User: The target is the HTH-type transcriptional regulator SarZ.

Target sequence: MIKIEQSIFKTASQIESFLNPEFLEKFGITFTEFLILYKVYKDSDSSVADIQDDIQYKMDSASKKTKKLRDLGLVVKERRKDDERKVCVKITDDGREIVNRVMEYQQRIYNSAEDAFTKEDGETLFLLLQKYRKAFHQYRDTIN

Starting minibinder: FFFLKILLKSLKYLIYAQMNPEEAEAYLEEYSDEEDEEEDEELKELLKSGSSPEEIAARLARASSRLFDSALDFMDDFKKSQ

Here is the predicted structure of the unmutated complex.
Amino acid sequence: MIKIEQSIFKTASQIESFLNPEFLEKFGITFTEFLILYKVYKDSDSSVADIQDDIQYKMDSASKKTKKLRDLGLVVKERRKDDERKVCVKITDDGREIVNRVMEYQQRIYNSAEDAFTKEDGETLFLLLQKYRKAFHQYRDTIN
Amino acid sequence: FFFLKILLKSLKYLIYAQMNPEEAEAYLEEYSDEEDEEEDEELKELLKSGSSPEEIAARLARASSRLFDSALDFMDDFKKSQ
Repeated sequence: MIKIEQSIFKTASQIESFLNPEFLEKFGITFTEFLILYKVYKDSDSSVADIQDDIQYKMDSASKKTKKLRDLGLVVKERRKDDERKVCVKITDDGREIVNRVMEYQQRIYNSAEDAFTKEDGETLFLLLQKYRKAFHQYRDTIN
Repeated sequence: FFFLKILLKSLKYLIYAQMNPEEAEAYLEEYSDEEDEEEDEELKELLKSGSSPEEIAARLARASSRLFDSALDFMDDFKKSQ
């Protein structure tokens, strides 16, 4: 394993170990469940299949997480009028409140960390990781 | 930092796609995400599914690409909210 890949795994593990428990305690849902809620917040016509394509490699996981959000009153299911075989997931007012609280929490974390890790540092890191991702995909295409 | 969390998850899946399934499973066990045990079990199930390594790698690369797109969306929205 190349040193950069090990660093990626170690950094991810450290962020997850710190952020995930605090997030669950504050919001009552996991971060992965929040990503589904956020997708629904952004696109009011999202189907379960659309959600599956964004995050998961198995349909069951997305359906279970969407059901949990529905059980908590954060989303609702509606059948589309133009195709009753398609089910859309829509956010509720309670769901929007969770999104708003998460965004406020992220802003507070960002503001408190600006001295150590600026917005510009984050943008630079993103660009370097994007270049890494593109180089990796090019290598993979040459093998296949 | 939520943006970075999504982005790192996308990169982990891309790296898994380069490994044979046994190697990827070993890394998953060492660097497991305790919050997402259900997702980790689904990933382990994929790695042991009996599918070809090429099919497994293609599914992981697709998941990586979609997570990356989600990270871009999240970053763009955060910029607009400022």

All structures and binding effects discussed here are computed predictions, not experimental findings.

What does Glu42→Thr + Lys79→Arg do to the binder?

Advisor: This mutant ranks lower, so the starting design remains the current lead. Binder Glu42, in helix 3, originally rests against target Lys58 and Ser61, while Lys79, in helix 4, forms a salt bridge with target Glu123. The mutant cannot be placed reliably on the target, and neither substitution can be blamed individually.

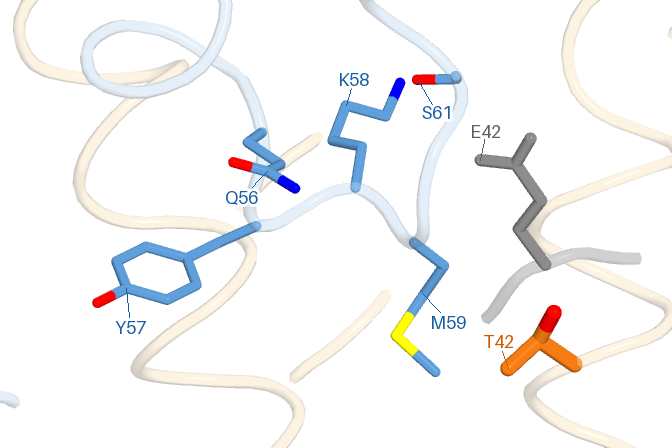
Glu42→Thr, with the old side chain in gray, the new one in orange and target residues, including Lys58 and Ser61, in blue. Here and below, any dashes link polar atoms that lie close in one sampled model; a bond that most other predictions lack is treated as absent in the text.

User: What about Lys5→Tyr?

Advisor: It is predicted to strengthen binding and becomes the current lead. In helix 1, lysine hydrogen-bonds to target Asn20 and touches Phe31. Tyrosine keeps Phe31, adds target Ile15 and Leu19, and hydrogen-bonds to Glu16 instead. Its ring probably suits this largely hydrophobic patch, while its hydroxyl can still serve a polar partner.

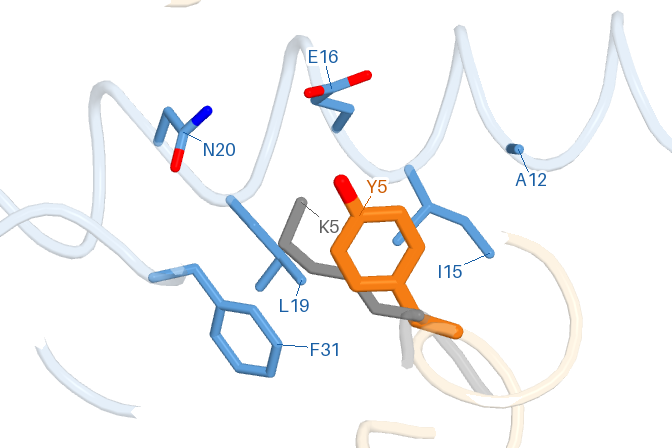
Lys5→Tyr among target Ile15, Glu16, Leu19, Asn20 and Phe31.

User: And Leu8→Lys?

Advisor: Predicted affinity falls sharply, so leucine stays. From helix 1 it contacts target Ile8, Thr11 and Leu129. No dependable binding mode emerges with lysine, plausibly because burying a charge in these mostly nonpolar surroundings is costly.

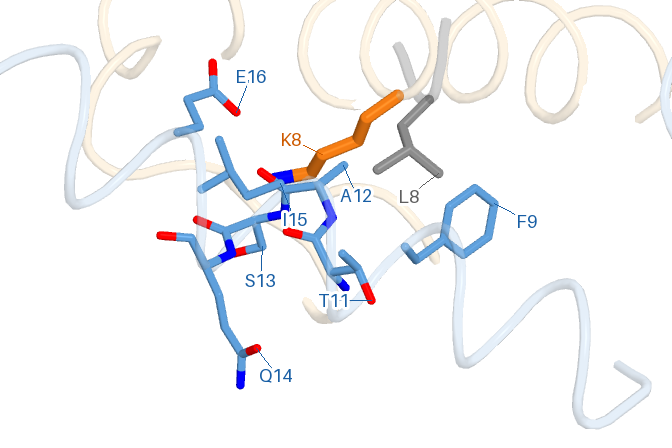
Leu8→Lys overlaid on the earlier design's pose, near target Thr11, Ala12 and Ile15.

User: How does Lys79→Met fare?

Advisor: It ranks about the same and is not kept. In the current lead, binder Lys79 only grazes target Glu123, so there may be little charge pairing to lose. Methionine lies against target Lys119 and Glu123 without evident benefit.

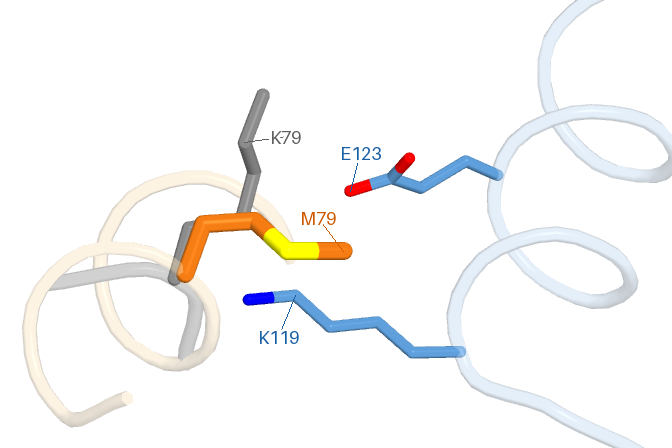
Lys79→Met beside target Lys119 and Glu123.

User: What happens with Phe1→Tyr + Leu67→Tyr?

Advisor: Predicted affinity is essentially unchanged, and the current lead stands. At the binder's N-terminus, Tyr1 retains target Tyr110 and Phe117 and hydrogen-bonds to the latter's backbone, but loses Ile109 and Ala113. In helix 4, Tyr67 meets target Leu35 more fully than leucine does. The gains and losses may cancel.

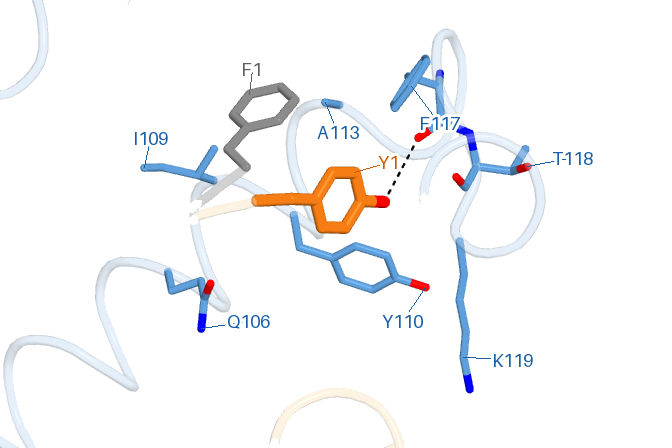
Phe1→Tyr with target Ile109, Tyr110, Ala113 and Phe117.

User: And Leu8→Phe + Lys12→Phe?

Advisor: The pair is predicted to weaken binding greatly and is dropped. With no trustworthy model of this complex, the reasons are tentative. A ring at binder position 8 may crowd target Ile8, Thr11 and Leu129. Replacing Lys12, one turn along helix 1 beside target Phe9, also removes a salt bridge to target Glu16.

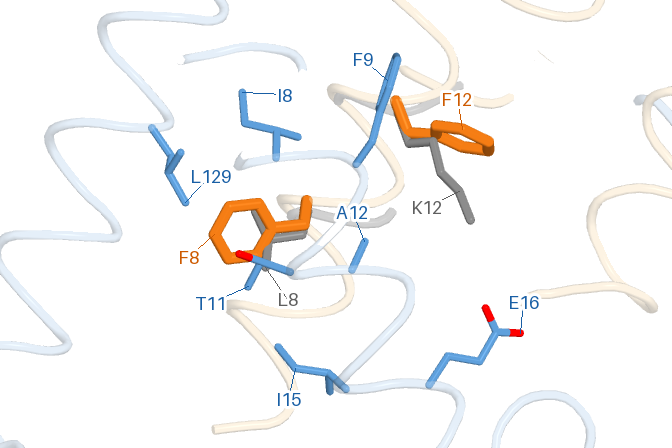
Leu8→Phe + Lys12→Phe near target Ile8, Phe9, Glu16 and Leu129.

User: What does Leu8→Ile + Leu72→Pro do?

Advisor: It ranks far lower, so both leucines stay. How this mutant would dock is uncertain. Isoleucine branches closer to the backbone and may fit the site of binder Leu8 poorly. Proline may disrupt helix 4, where Leu72 touches target Phe126. Either or both could be responsible.

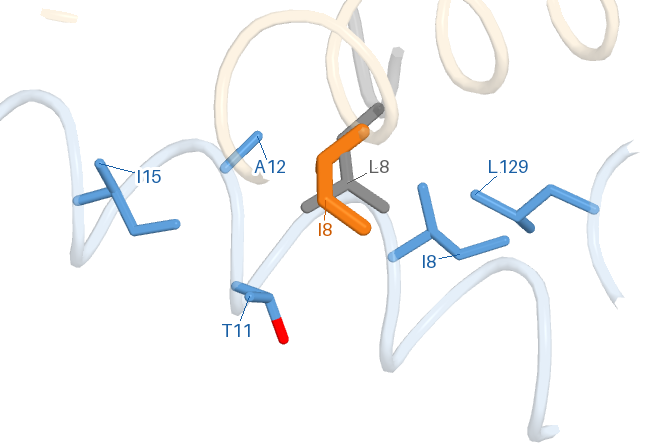
Leu8→Ile near target Ile8, Thr11 and Leu129.

User: How about Leu11→Tyr?

Advisor: Predicted affinity decreases steeply, and the substitution is rejected. Binder Leu11, in helix 1, nestles among target Ile8, Leu129, Tyr132 and Arg133. The mutant has no reliable placement, but a larger ring with a polar tip probably fits this space badly.

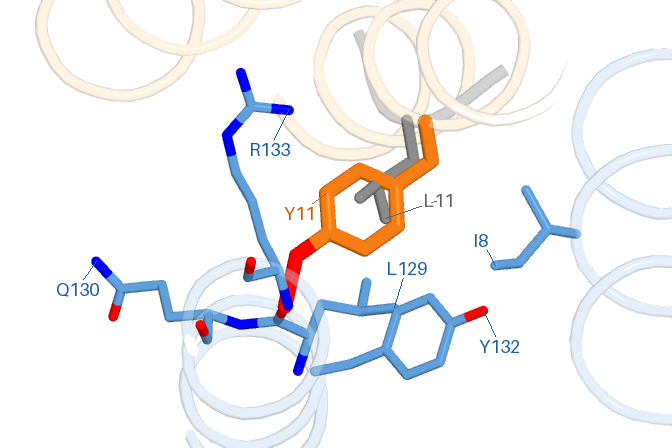
Leu11→Tyr among target Ile8, Leu129, Tyr132 and Arg133.

User: And Phe78→Leu?

Advisor: This mutant ranks much lower, leaving the current lead in place. Binder Phe78, in helix 4, leans on target Tyr110. The leucine version yields no convincing complex, so lost packing between aromatic rings is only a possible explanation.

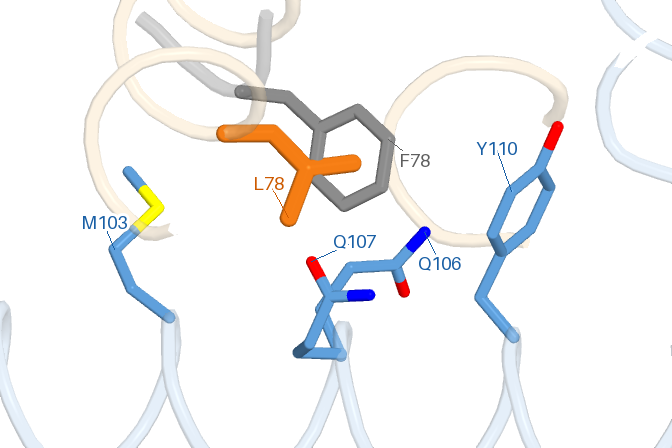
Phe78→Leu near target Met103, Gln106, Gln107 and Tyr110.

User: What about Glu35→Ser?

Advisor: Predicted affinity rises, and Ser35 joins Tyr5 in the current lead. This loop position is peripheral: glutamate just brushes target Ser17, and serine only skims Glu16, Ser17 and Asn20. These contacts do not explain the gain, though removing a negative charge near target Glu16 might help.

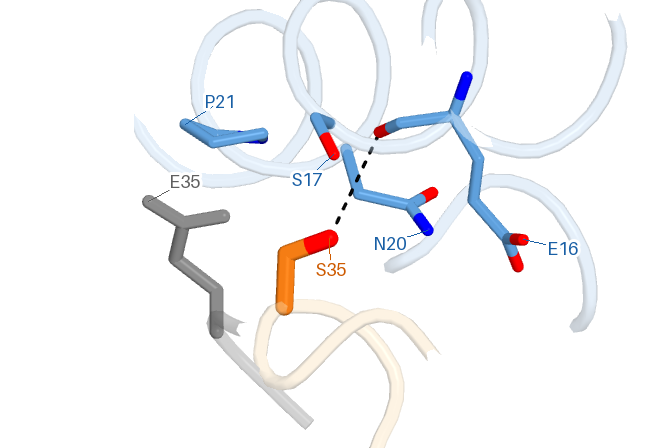
Glu35→Ser beside target Glu16, Ser17 and Asn20.

User: What does Phe78→Leu do with Ser35 present?

Advisor: Again it is predicted to weaken binding substantially, and phenylalanine stays. Leucine still reaches target Tyr110, but binder Ala71 loses contact with target Phe126, and binder Gln82 loses its hydrogen bond to target Gln107. The larger ring may help seat this end of helix 4.

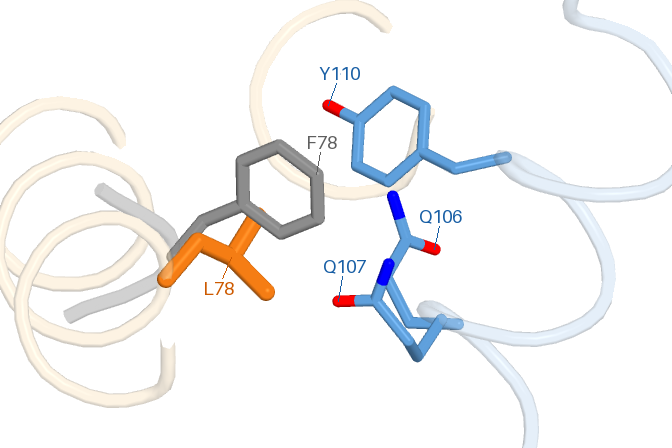
Phe78→Leu with target Gln106, Gln107 and Tyr110.

User: How does Phe1→Met fare?

Advisor: It ranks higher and is carried forward. Binder Met1 keeps target Tyr110 and trades Phe117 for Gly122, while binder Phe2 loses target Tyr105. A flexible hydrophobic chain may settle more easily here than a ring, although the contacts offer no clear reason.

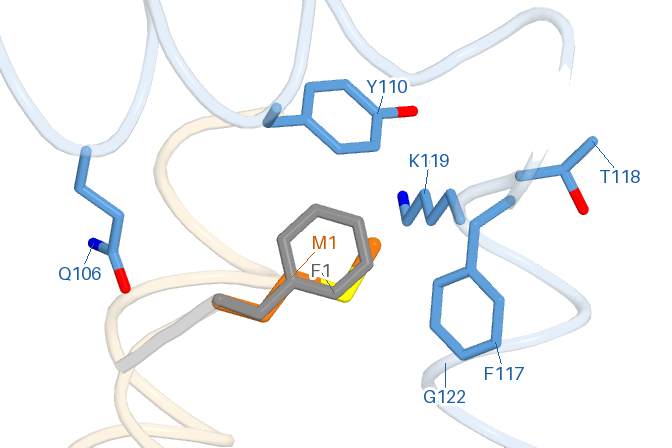
Phe1→Met near target Tyr110, Phe117 and Gly122.

User: And Leu46→Phe?

Advisor: Predicted affinity holds about level, so leucine remains. This helix 3 position switches from target Lys58 to neighbouring Tyr57, apparently exchanging one loop contact for another of similar value.

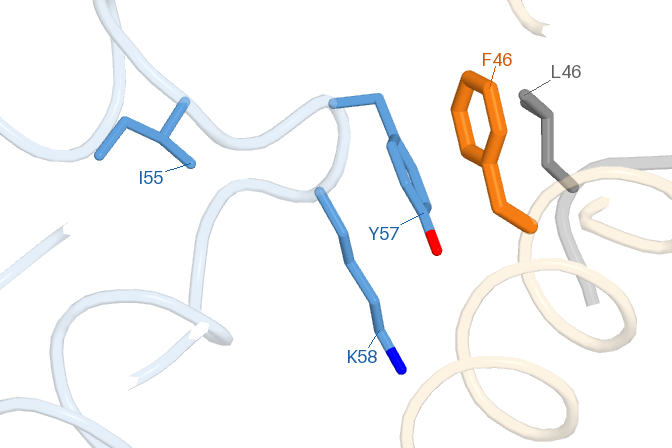
Leu46→Phe beside target Ile55, Tyr57 and Lys58.

User: What happens with Phe3→Tyr + Asp36→Met?

Advisor: Predicted affinity increases, and both enter the current lead. In helix 1, Tyr3 preserves the contact with target Phe126 and adds Gly122. In the binder's loop, Asp36 sits close to the similarly charged target Glu16, whereas neutral Met36 rests against it. Relieved repulsion and added packing are both plausible, but their shares cannot be separated.

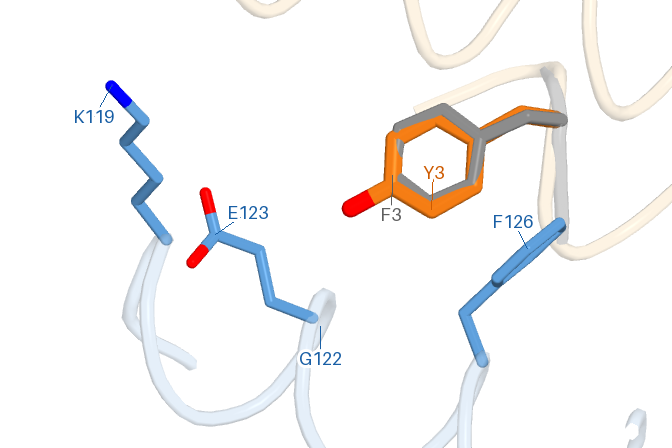
Phe3→Tyr near target Gly122, Glu123 and Phe126.

User: What about Ala57→Ser?

Advisor: The ranking hardly moves, and alanine stays. Neither side chain at this helix 4 position contacts the target consistently, which probably explains the indifference.

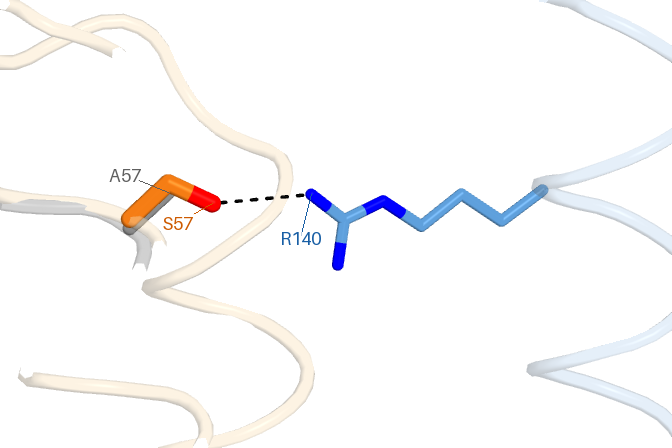
Ala57→Ser shown with target Arg140.

User: And Gln18→Asn + Tyr31→Lys?

Advisor: This mutant ranks roughly level with the current lead and is set aside. In helix 1, Asn18 maintains glutamine's contact with target Phe136. In helix 2, Lys31 gives up tyrosine's packing against target Phe9 and Lys10 and its backbone hydrogen bond to Ser13. New contacts elsewhere, including binder Met19 with target Phe9, may compensate.

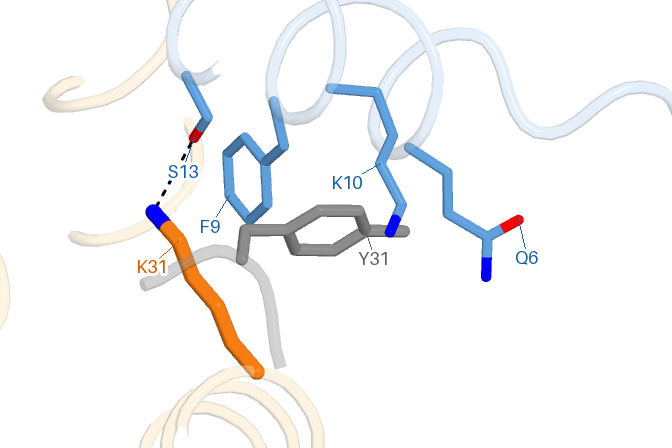
Tyr31→Lys near target Phe9, Lys10 and Ser13.

User: What does Ser65→Asp do?

Advisor: It leaves predicted affinity about the same and is not adopted. Serine, in helix 4, scarcely reaches target Arg133, while aspartate forms a salt bridge with it. The cost of stripping water from the charges may offset their attraction.

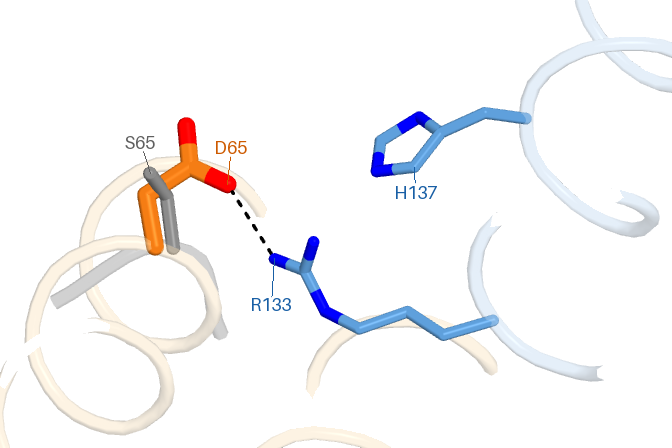
Ser65→Asp beside target Arg133 and His137.

User: How about Leu7→Met + Tyr27→Trp?

Advisor: Together they are predicted to strengthen binding, and both are kept. In helix 1, Met7 retains leucine's contacts with target Phe126 and Leu129 and extends to Gln130 and Arg133. In helix 2, Trp27 keeps target Phe9 and exchanges target Met1 for Glu5 and Gln6. Both may cover the target's helices more fully, but neither is tested alone.

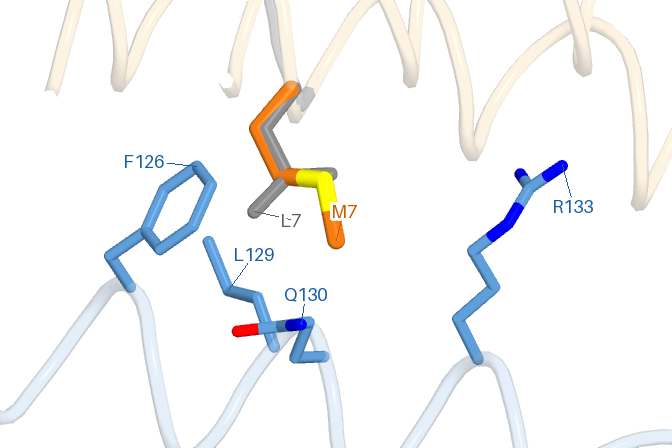
Leu7→Met along target Phe126, Leu129, Gln130 and Arg133.

User: Which design ranks highest overall?

Advisor: The one carrying Phe1→Met + Phe3→Tyr + Lys5→Tyr + Leu7→Met + Tyr27→Trp + Glu35→Ser + Asp36→Met. It ranks far higher than the start, and its interface is predicted with confidence.

Final sequence: MFYLYIMLKSLKYLIYAQMNPEEAEAWLEEYSDESMEEEDEELKELLKSGSSPEEIAARLARASSRLFDSALDFMDDFKKSQ

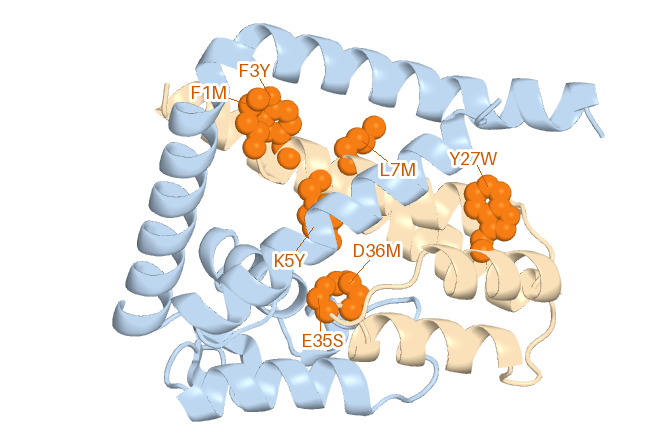
The final complex, with the target in pale blue, the binder in pale orange and side chains that differ from the start as orange spheres.

User: What does SarZ want from a binder?

Advisor: The predictions favor a closely fitted, largely hydrophobic helix 1, supported by helix 4. On the binder, that means tyrosine at 5 against target Ile15, Glu16, Leu19 and Phe31, and leucines at 8 and 11 against target Ile8 and Leu129. Beside target Tyr110, they favor flexible methionine at 1 and aromatic phenylalanine at 78. In the binder's loop near target Glu16, serine is preferred to glutamate at 35. Binder Tyr3 with Met36, and Met7 with Trp27, are supported only as pairs.

The predictions argue against lysine at 8, tyrosine at 11 and shrinking 78 to leucine. Other shapes at 8, loss of the Lys12 salt bridge, proline in helix 4 and Thr42 with Arg79 are suspect, though only from paired substitutions. An extra contact at 46, 65 or 79 brings no clear predicted gain, so side-chain fit in the hydrophobic core of the interface appears to deserve priority.